A tyrosine near the C-terminus of the target, a PssE/Cps14G family polysaccharide biosynthesis glycosyltransferase from Bacteroidota, marked one end of the site addressed by a 64-residue minibinder. The target sequence may represent a single domain of the protein.

Target sequence: MILVLLGTFPTQFERPLVAIDSLCREGIIREKVIVQNGFTEFPSQYLSYKPFLPVEELDQLYKEARIIISHAGSGSLLKGLKMGKKIIAIPRMPKYGEVVDEHQMEILSEFEKENYLLGWRESDDLKELLLRINKFEPQPFVSKKQNIIDFLDSYINAL

Starting binder: SRAELMRELREFFYIMSLFARAEQGVADMRRNAETPDPEIVAQIASYKRQILIQYAPVLEEAAQ

Structure prediction before any mutation:
Amino acid sequence: MILVLLGTFPTQFERPLVAIDSLCREGIIREKVIVQNGFTEFPSQYLSYKPFLPVEELDQLYKEARIIISHAGSGSLLKGLKMGKKIIAIPRMPKYGEVVDEHQMEILSEFEKENYLLGWRESDDLKELLLRINKFEPQPFVSKKQNIIDFLDSYINAL
Amino acid sequence: SRAELMRELREFFYIMSLFARAEQGVADMRRNAETPDPEIVAQIASYKRQILIQYAPVLEEAAQ
């Protein structure tokens, strides 16, 4: 099963759904696709919508998911990473009226640098990403907080 | 749990206090007409972003 997470932000975010629906129609995606769509509306005969989910039901869908396609929200991404899930992340962008700032682009860049997930940017093709994610071995999520503390302490002490 | 949340919040603010001290050190160098090492400045900024991203869910939970 593919789990799609658009978040609960009140603006429309149909861009990923257009591409996923197209691949379903072409027979490239043949498994169940469950979408937490929040406020986003996009008619499709292939996508199973669950606008808002209780945390327990969402946890179960995370566990069942083979692949997660998610907006680049920290909470959604961290939850999947901590479960060792294969994630494709697409950022909400101001140019499409999906969000007011570049915050999700920044989050995506940080997670890509760590090799935690695959980014789905404007120049990327979802069909290619789906092929790549099957062979992708995500870096396990490990907090760097102690390394960061040690770095800061060393710098502060040398002042 | 509530106890776990409070522990994570204390940790976050401790780490942010270290960033504030490091950033003050960079500002002090510039005030004294010294050029901070650009790799150090970039690393401080990168680590700060990582901490803010990592703790965003903790901060959201605390605001409820």

That tyrosine, Y155, shared a target helix with the nonpolar I148, I149, F151, L152 and I156, and both binder helices lay against this surface. The second binder helix continued to another patch, formed by target G75, L78, I107, E110, F111 and F141. All structures described here, and every gain, loss or lack of change in binding, were computed rather than measured. Each mutant was built on and compared with the parent, the best design up to that point. Mutations always refer to the binder.

The first mutant combined I15V, L18K and Q50A. In the first helix, I15 had rested on target K145 and I149, and L18 on I149, L152 and I156, while Q50 in the second helix only grazed the target. The set was predicted to be harmless, with no clear gain, and was not kept. V15 retained its partners, A50 made no lasting contact, and K18 exchanged I156 for a salt bridge with target D153. The new charge pair may have offset the lost nonpolar contact.

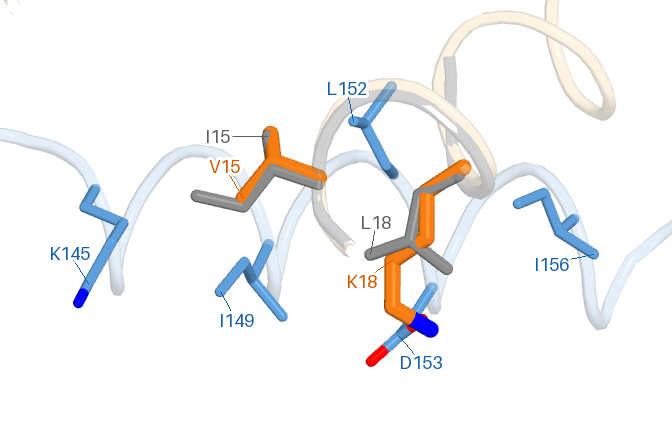
L18K and I15V near target K145, I149, L152, D153 and I156, with old side chains in gray, new ones in orange and target residues in blue. Here and below, any dashes link polar atoms that lie close in one sampled model; the description keeps to bonds found in a majority of the models.

A22N replaced a small first-helix residue that sat against target Y155. The mutant was far less likely to bind, by the model. It could not be placed on the target with confidence, so its contacts were unknown. A larger, polar amide probably fitted poorly where a methyl group had met the aromatic ring.

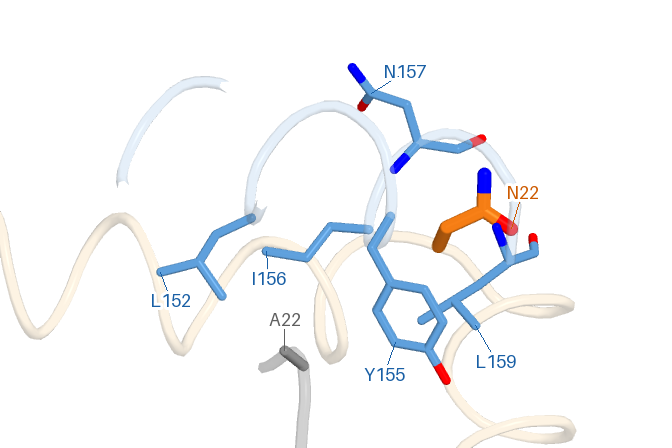
A22N, laid onto the parent's pose, beside target L152, Y155, I156 and L159.

E11Q, Q43I and Q54H were introduced together. E11 had formed a salt bridge with target K145, Q43 had leaned on F151, and Q54 had touched F141 and hydrogen-bonded to S143. The combination was predicted to weaken binding. Q11 still touched K145, which binder Y55 now also reached, and I43 stayed on F151, but H54 merely brushed L78 and F141. The lost polar bonds or the looser fit at position 54 may have contributed, though the mutations could not be separated.

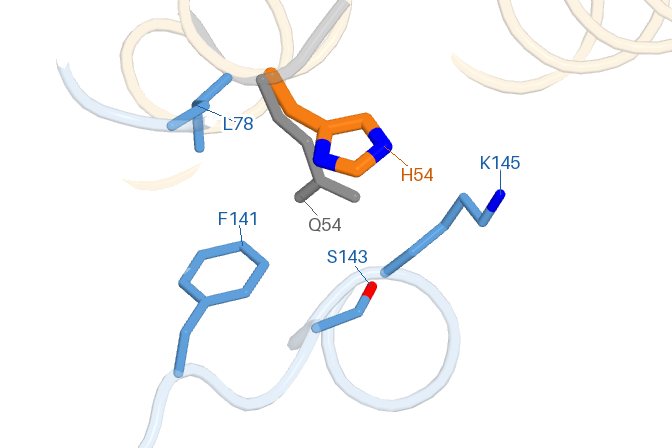
Q54H among target L78, F141, S143 and K145.

Y14F removed the hydroxyl from a first-helix ring that lay on target I149. Predicted binding was essentially unchanged, and the parent was retained. F14 made the same contact, suggesting that the hydroxyl added little.

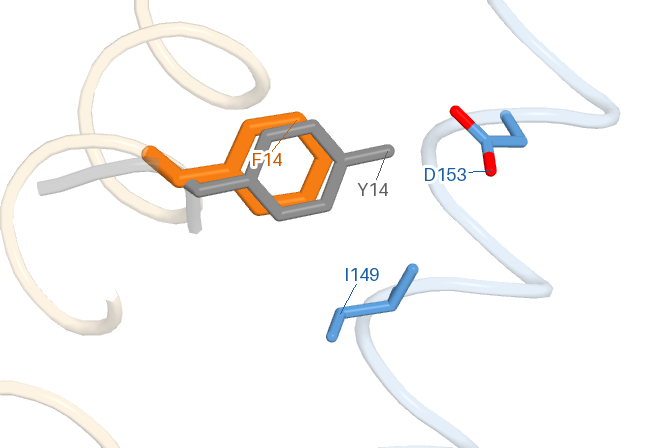
Y14F next to target I149 and D153.

E11P altered the first-helix glutamate paired with target K145. This mutation was predicted to be harmful. P11 had no persistent contact with the target, although binder Y55 now lay against K145 and hydrogen-bonded to it. Proline lacks the backbone NH that a helix needs and cannot reach as far as glutamate, and either property could account for the result.

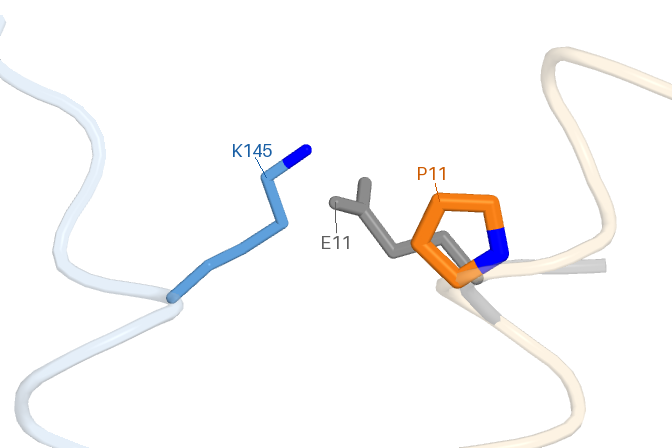
E11P and target K145.

Y47L exchanged a second-helix aromatic residue that covered target I148 and F151 for an aliphatic one. By the model, the mutant was less likely to bind. L47 touched the same residues, so the contacts did not explain the decline, although its shape may have suited that surface less well.

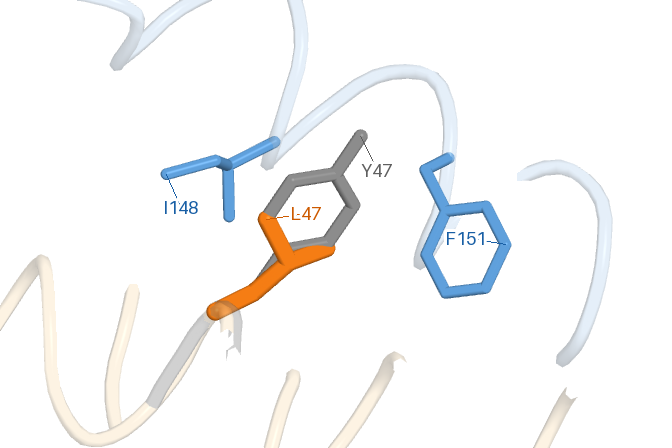
Y47L against target I148 and F151.

I51F enlarged a second-helix side chain that rested on target I148. The mutation was predicted to strengthen binding, and this mutant became the parent. F51 only skimmed I148, however, and both the contact of binder Y14 with I149 and the hydrogen bond from binder Q54 to S143 disappeared. Nothing in these contacts accounted for the gain.

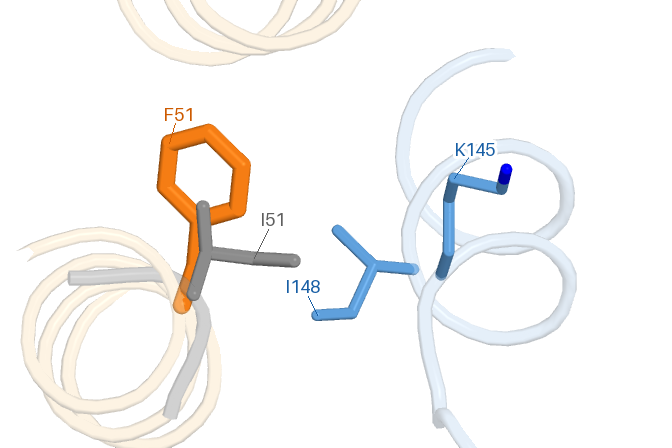
I51F near target K145 and I148.

The next mutant carried F51T, Y55S and P57A, all in the second helix. F51 and Y55 had been in marginal contact with target I148 and K145, respectively, and P57 had sat on G75 and L78. Together the mutations were predicted to be harmful. T51 remained marginal, S55 lost touch with the target, and A57 met S74 and L78. Binder Y14 regained I149, but I53 lost F111 and Q54 lost F141. Shrinking these side chains together may have loosened the helix's hold on the aromatic patch.

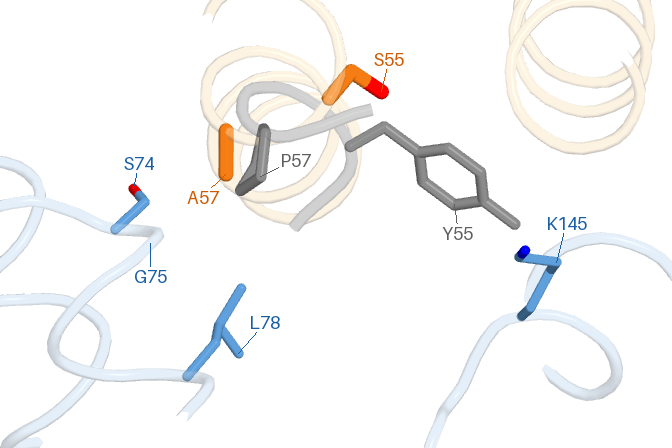
P57A and Y55S with target S74, G75, L78 and K145.

I15Q put a polar amide in place of the isoleucine that spanned target K145 and I149. Weaker binding was predicted. Q15 touched only I149, and the return of binder Y14 to that residue evidently did not compensate. Since valine had kept both contacts in an earlier combination, a branched nonpolar group probably suited I149 and the hydrocarbon stem of K145 better.

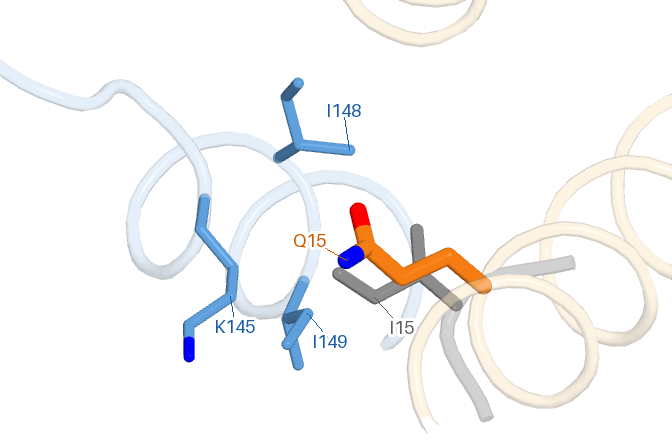
I15Q beside target K145, I148 and I149.

I53F changed a second-helix residue that nestled against target I107, E110 and F111 and, in this parent, made a backbone hydrogen bond to S74. The mutation was predicted to weaken binding severely. F53 reached G73, S74, L77 and L78 while keeping I107 and F111, but it lost E110 and the backbone bond. Binder S46 gained a hydrogen bond to E110, and P57 left G75. The ring was probably too bulky to fit without displacing the helix, despite its wider reach.

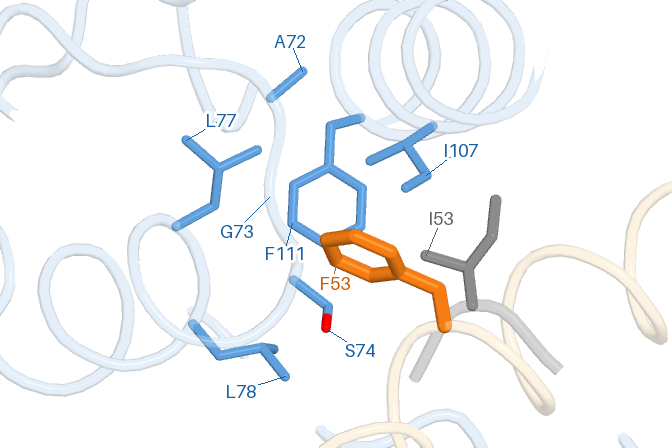
I53F surrounded by target G73, S74, L77, L78, I107 and F111.

R49N removed a second-helix positive charge that paired with target E110 but also lay near the like-charged K113. The resulting design was less likely to bind, by the model. N49 touched E110 and hydrogen-bonded to it, while binder P57 gained S74 and Q54 lost F141. A short, neutral amide appeared to be an inadequate substitute for the salt bridge.

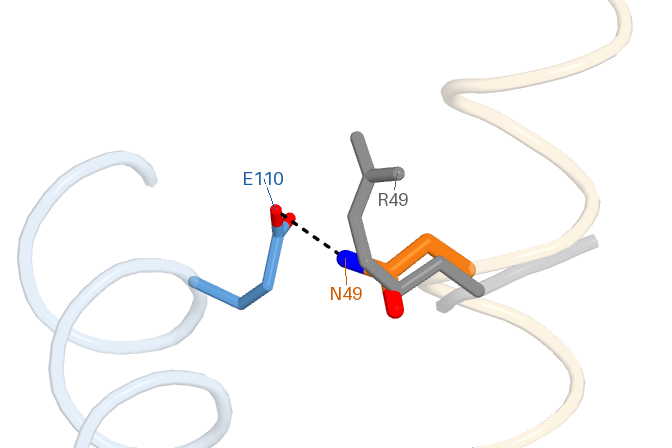
R49N and target E110.

R49K replaced the same partner of target E110 with lysine. The exchange was predicted to be harmless but no improvement, so arginine stayed. K49 lay along E110 and preserved the salt bridge. Taken with R49N, this suggested that a long, positive side chain mattered more than the guanidinium group itself.

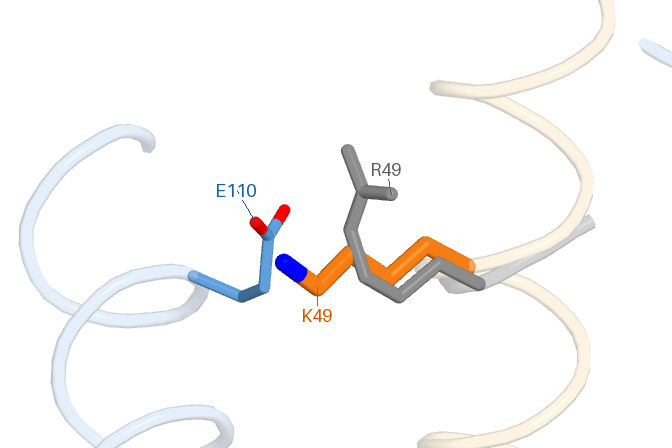
R49K and target E110.

Q50I, F51M and A56K were then combined in the second helix. The original residues had touched the target only lightly: Q50 at E110, E114 and K144, F51 at I148, and A56 at S74. The model predicted that the combination would weaken binding. I50 remained peripheral, M51 settled onto I148, and K56 hydrogen-bonded to target H103. These added contacts left the decline unexplained, and no single mutation could be blamed.

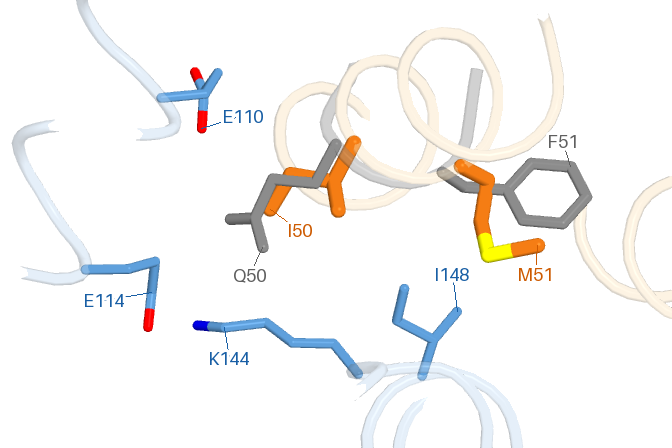
Q50I and F51M near target E110, E114, K144 and I148.

I53V trimmed one carbon from the isoleucine seated on target I107, E110 and F111. The mutation was predicted to be harmful. V53 kept I107, F111 and the backbone hydrogen bond to S74, but no longer reached E110. With both valine and phenylalanine disfavored, this spot seemed closely matched to the size and shape of isoleucine.

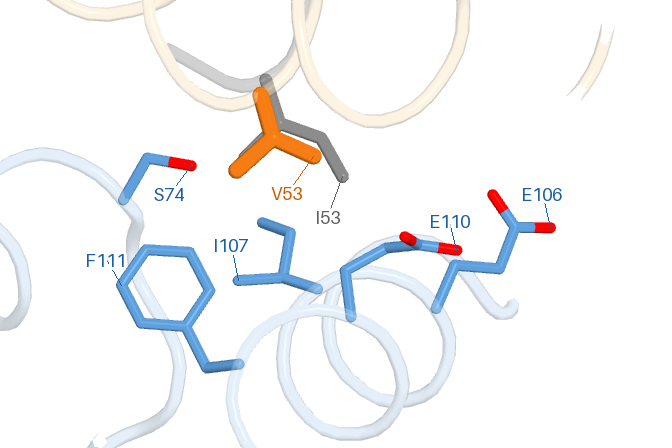
I53V among target S74, I107, E110 and F111.

Q54F placed an aromatic ring at a second-helix position where glutamine had rested on target F141. This mutant was more likely to bind, by the model, and became the new parent. F54 contacted E110, F111 and Y116 as well as F141. Binder F51 closed onto I148, and Y55 gained F141 and a hydrogen bond to the backbone of K144. The ring probably filled the target's aromatic cluster better than the amide had, helping to seat its neighbors.

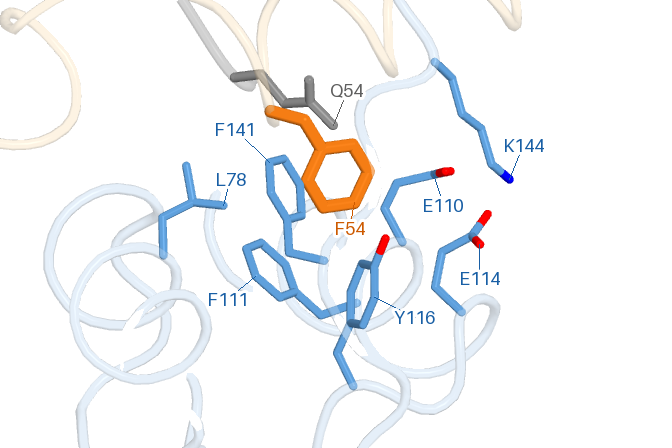
Q54F with target E110, F111, Y116 and F141.

V26I, M29Q and Y47I were tested as a group. V26 had lain on target Y155, M29 had just brushed it, and Y47 had covered I148 and F151. The group was predicted to be helpful, and all three mutations were carried forward. I26 and Q29 touched Y155 only faintly, I47 kept the tyrosine's partners, and binder Y14 returned to I149. The source of the gain was unclear. Leucine at position 47 had been unfavorable in an earlier parent, so isoleucine's different branching, the changed background or the accompanying mutations could have made the difference.

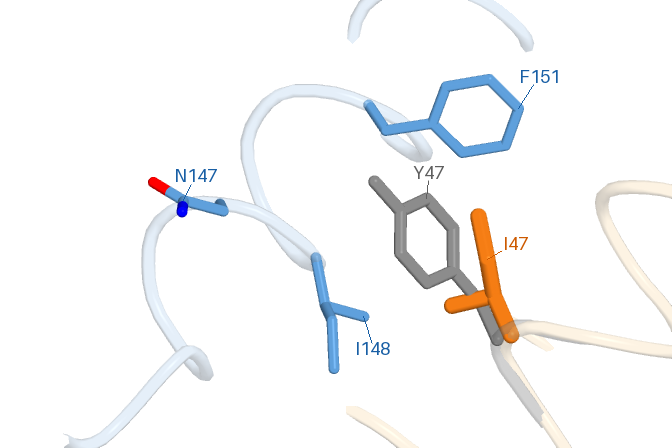
Y47I beside target N147, I148 and F151.

E11M substituted an uncharged chain for the glutamate that lay against target K145 and formed a salt bridge with it. The model predicted no appreciable change in binding, and E11 was kept. M11 maintained the contact without the charge pair. The salt bridge therefore seemed dispensable in this parent, and the earlier loss with proline more likely reflected helix distortion or the absence of any contact.

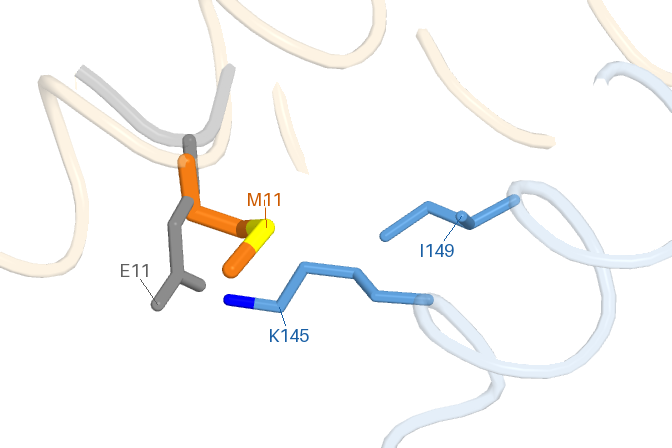
E11M near target K145 and I149.

The best design overall carried V26I, M29Q, Y47I, I51F and Q54F. It was far more likely to bind than the starting design, by the model, and its interface was predicted with confidence.

Final binder: SRAELMRELREFFYIMSLFARAEQGIADQRRNAETPDPEIVAQIASIKRQFLIFYAPVLEEAAQ

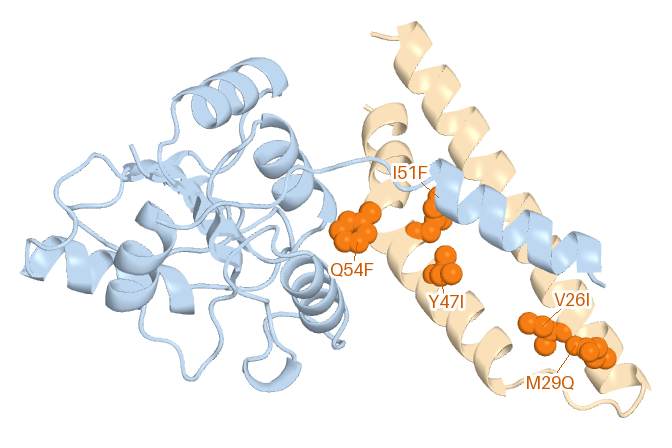
The final complex, with the target in pale blue, the binder in pale orange and side chains that differ from the start as orange spheres.

Along the target's C-terminal helix, the predictions favored a largely nonpolar binder face. Binder I15, L18, F19, I44 and I47 covered the strip from target I148 to I156, with R21, I40 and Q43 also contributing, although several of these positions were never varied. The small A22 was preferred to asparagine against target Y155, and a nonpolar residue to glutamine at position 15. Phenylalanine was favored at position 51, for unclear reasons. Position 14 accepted tyrosine or phenylalanine, and position 11 accepted glutamate or methionine against target K145.

At the other patch, the predictions favored isoleucine at binder position 53 against target I107 and F111, and phenylalanine at 54 against F111, Y116 and F141, with Y55 and P57 completing the contact. Arginine or lysine was preferred at position 49 near target E110, although that salt bridge was not among the final design's contacts. The single mutations to avoid, by the model, were above all asparagine at 22 and phenylalanine at 53, followed by proline at 11, glutamine at 15, leucine at 47, asparagine at 49 and valine at 53.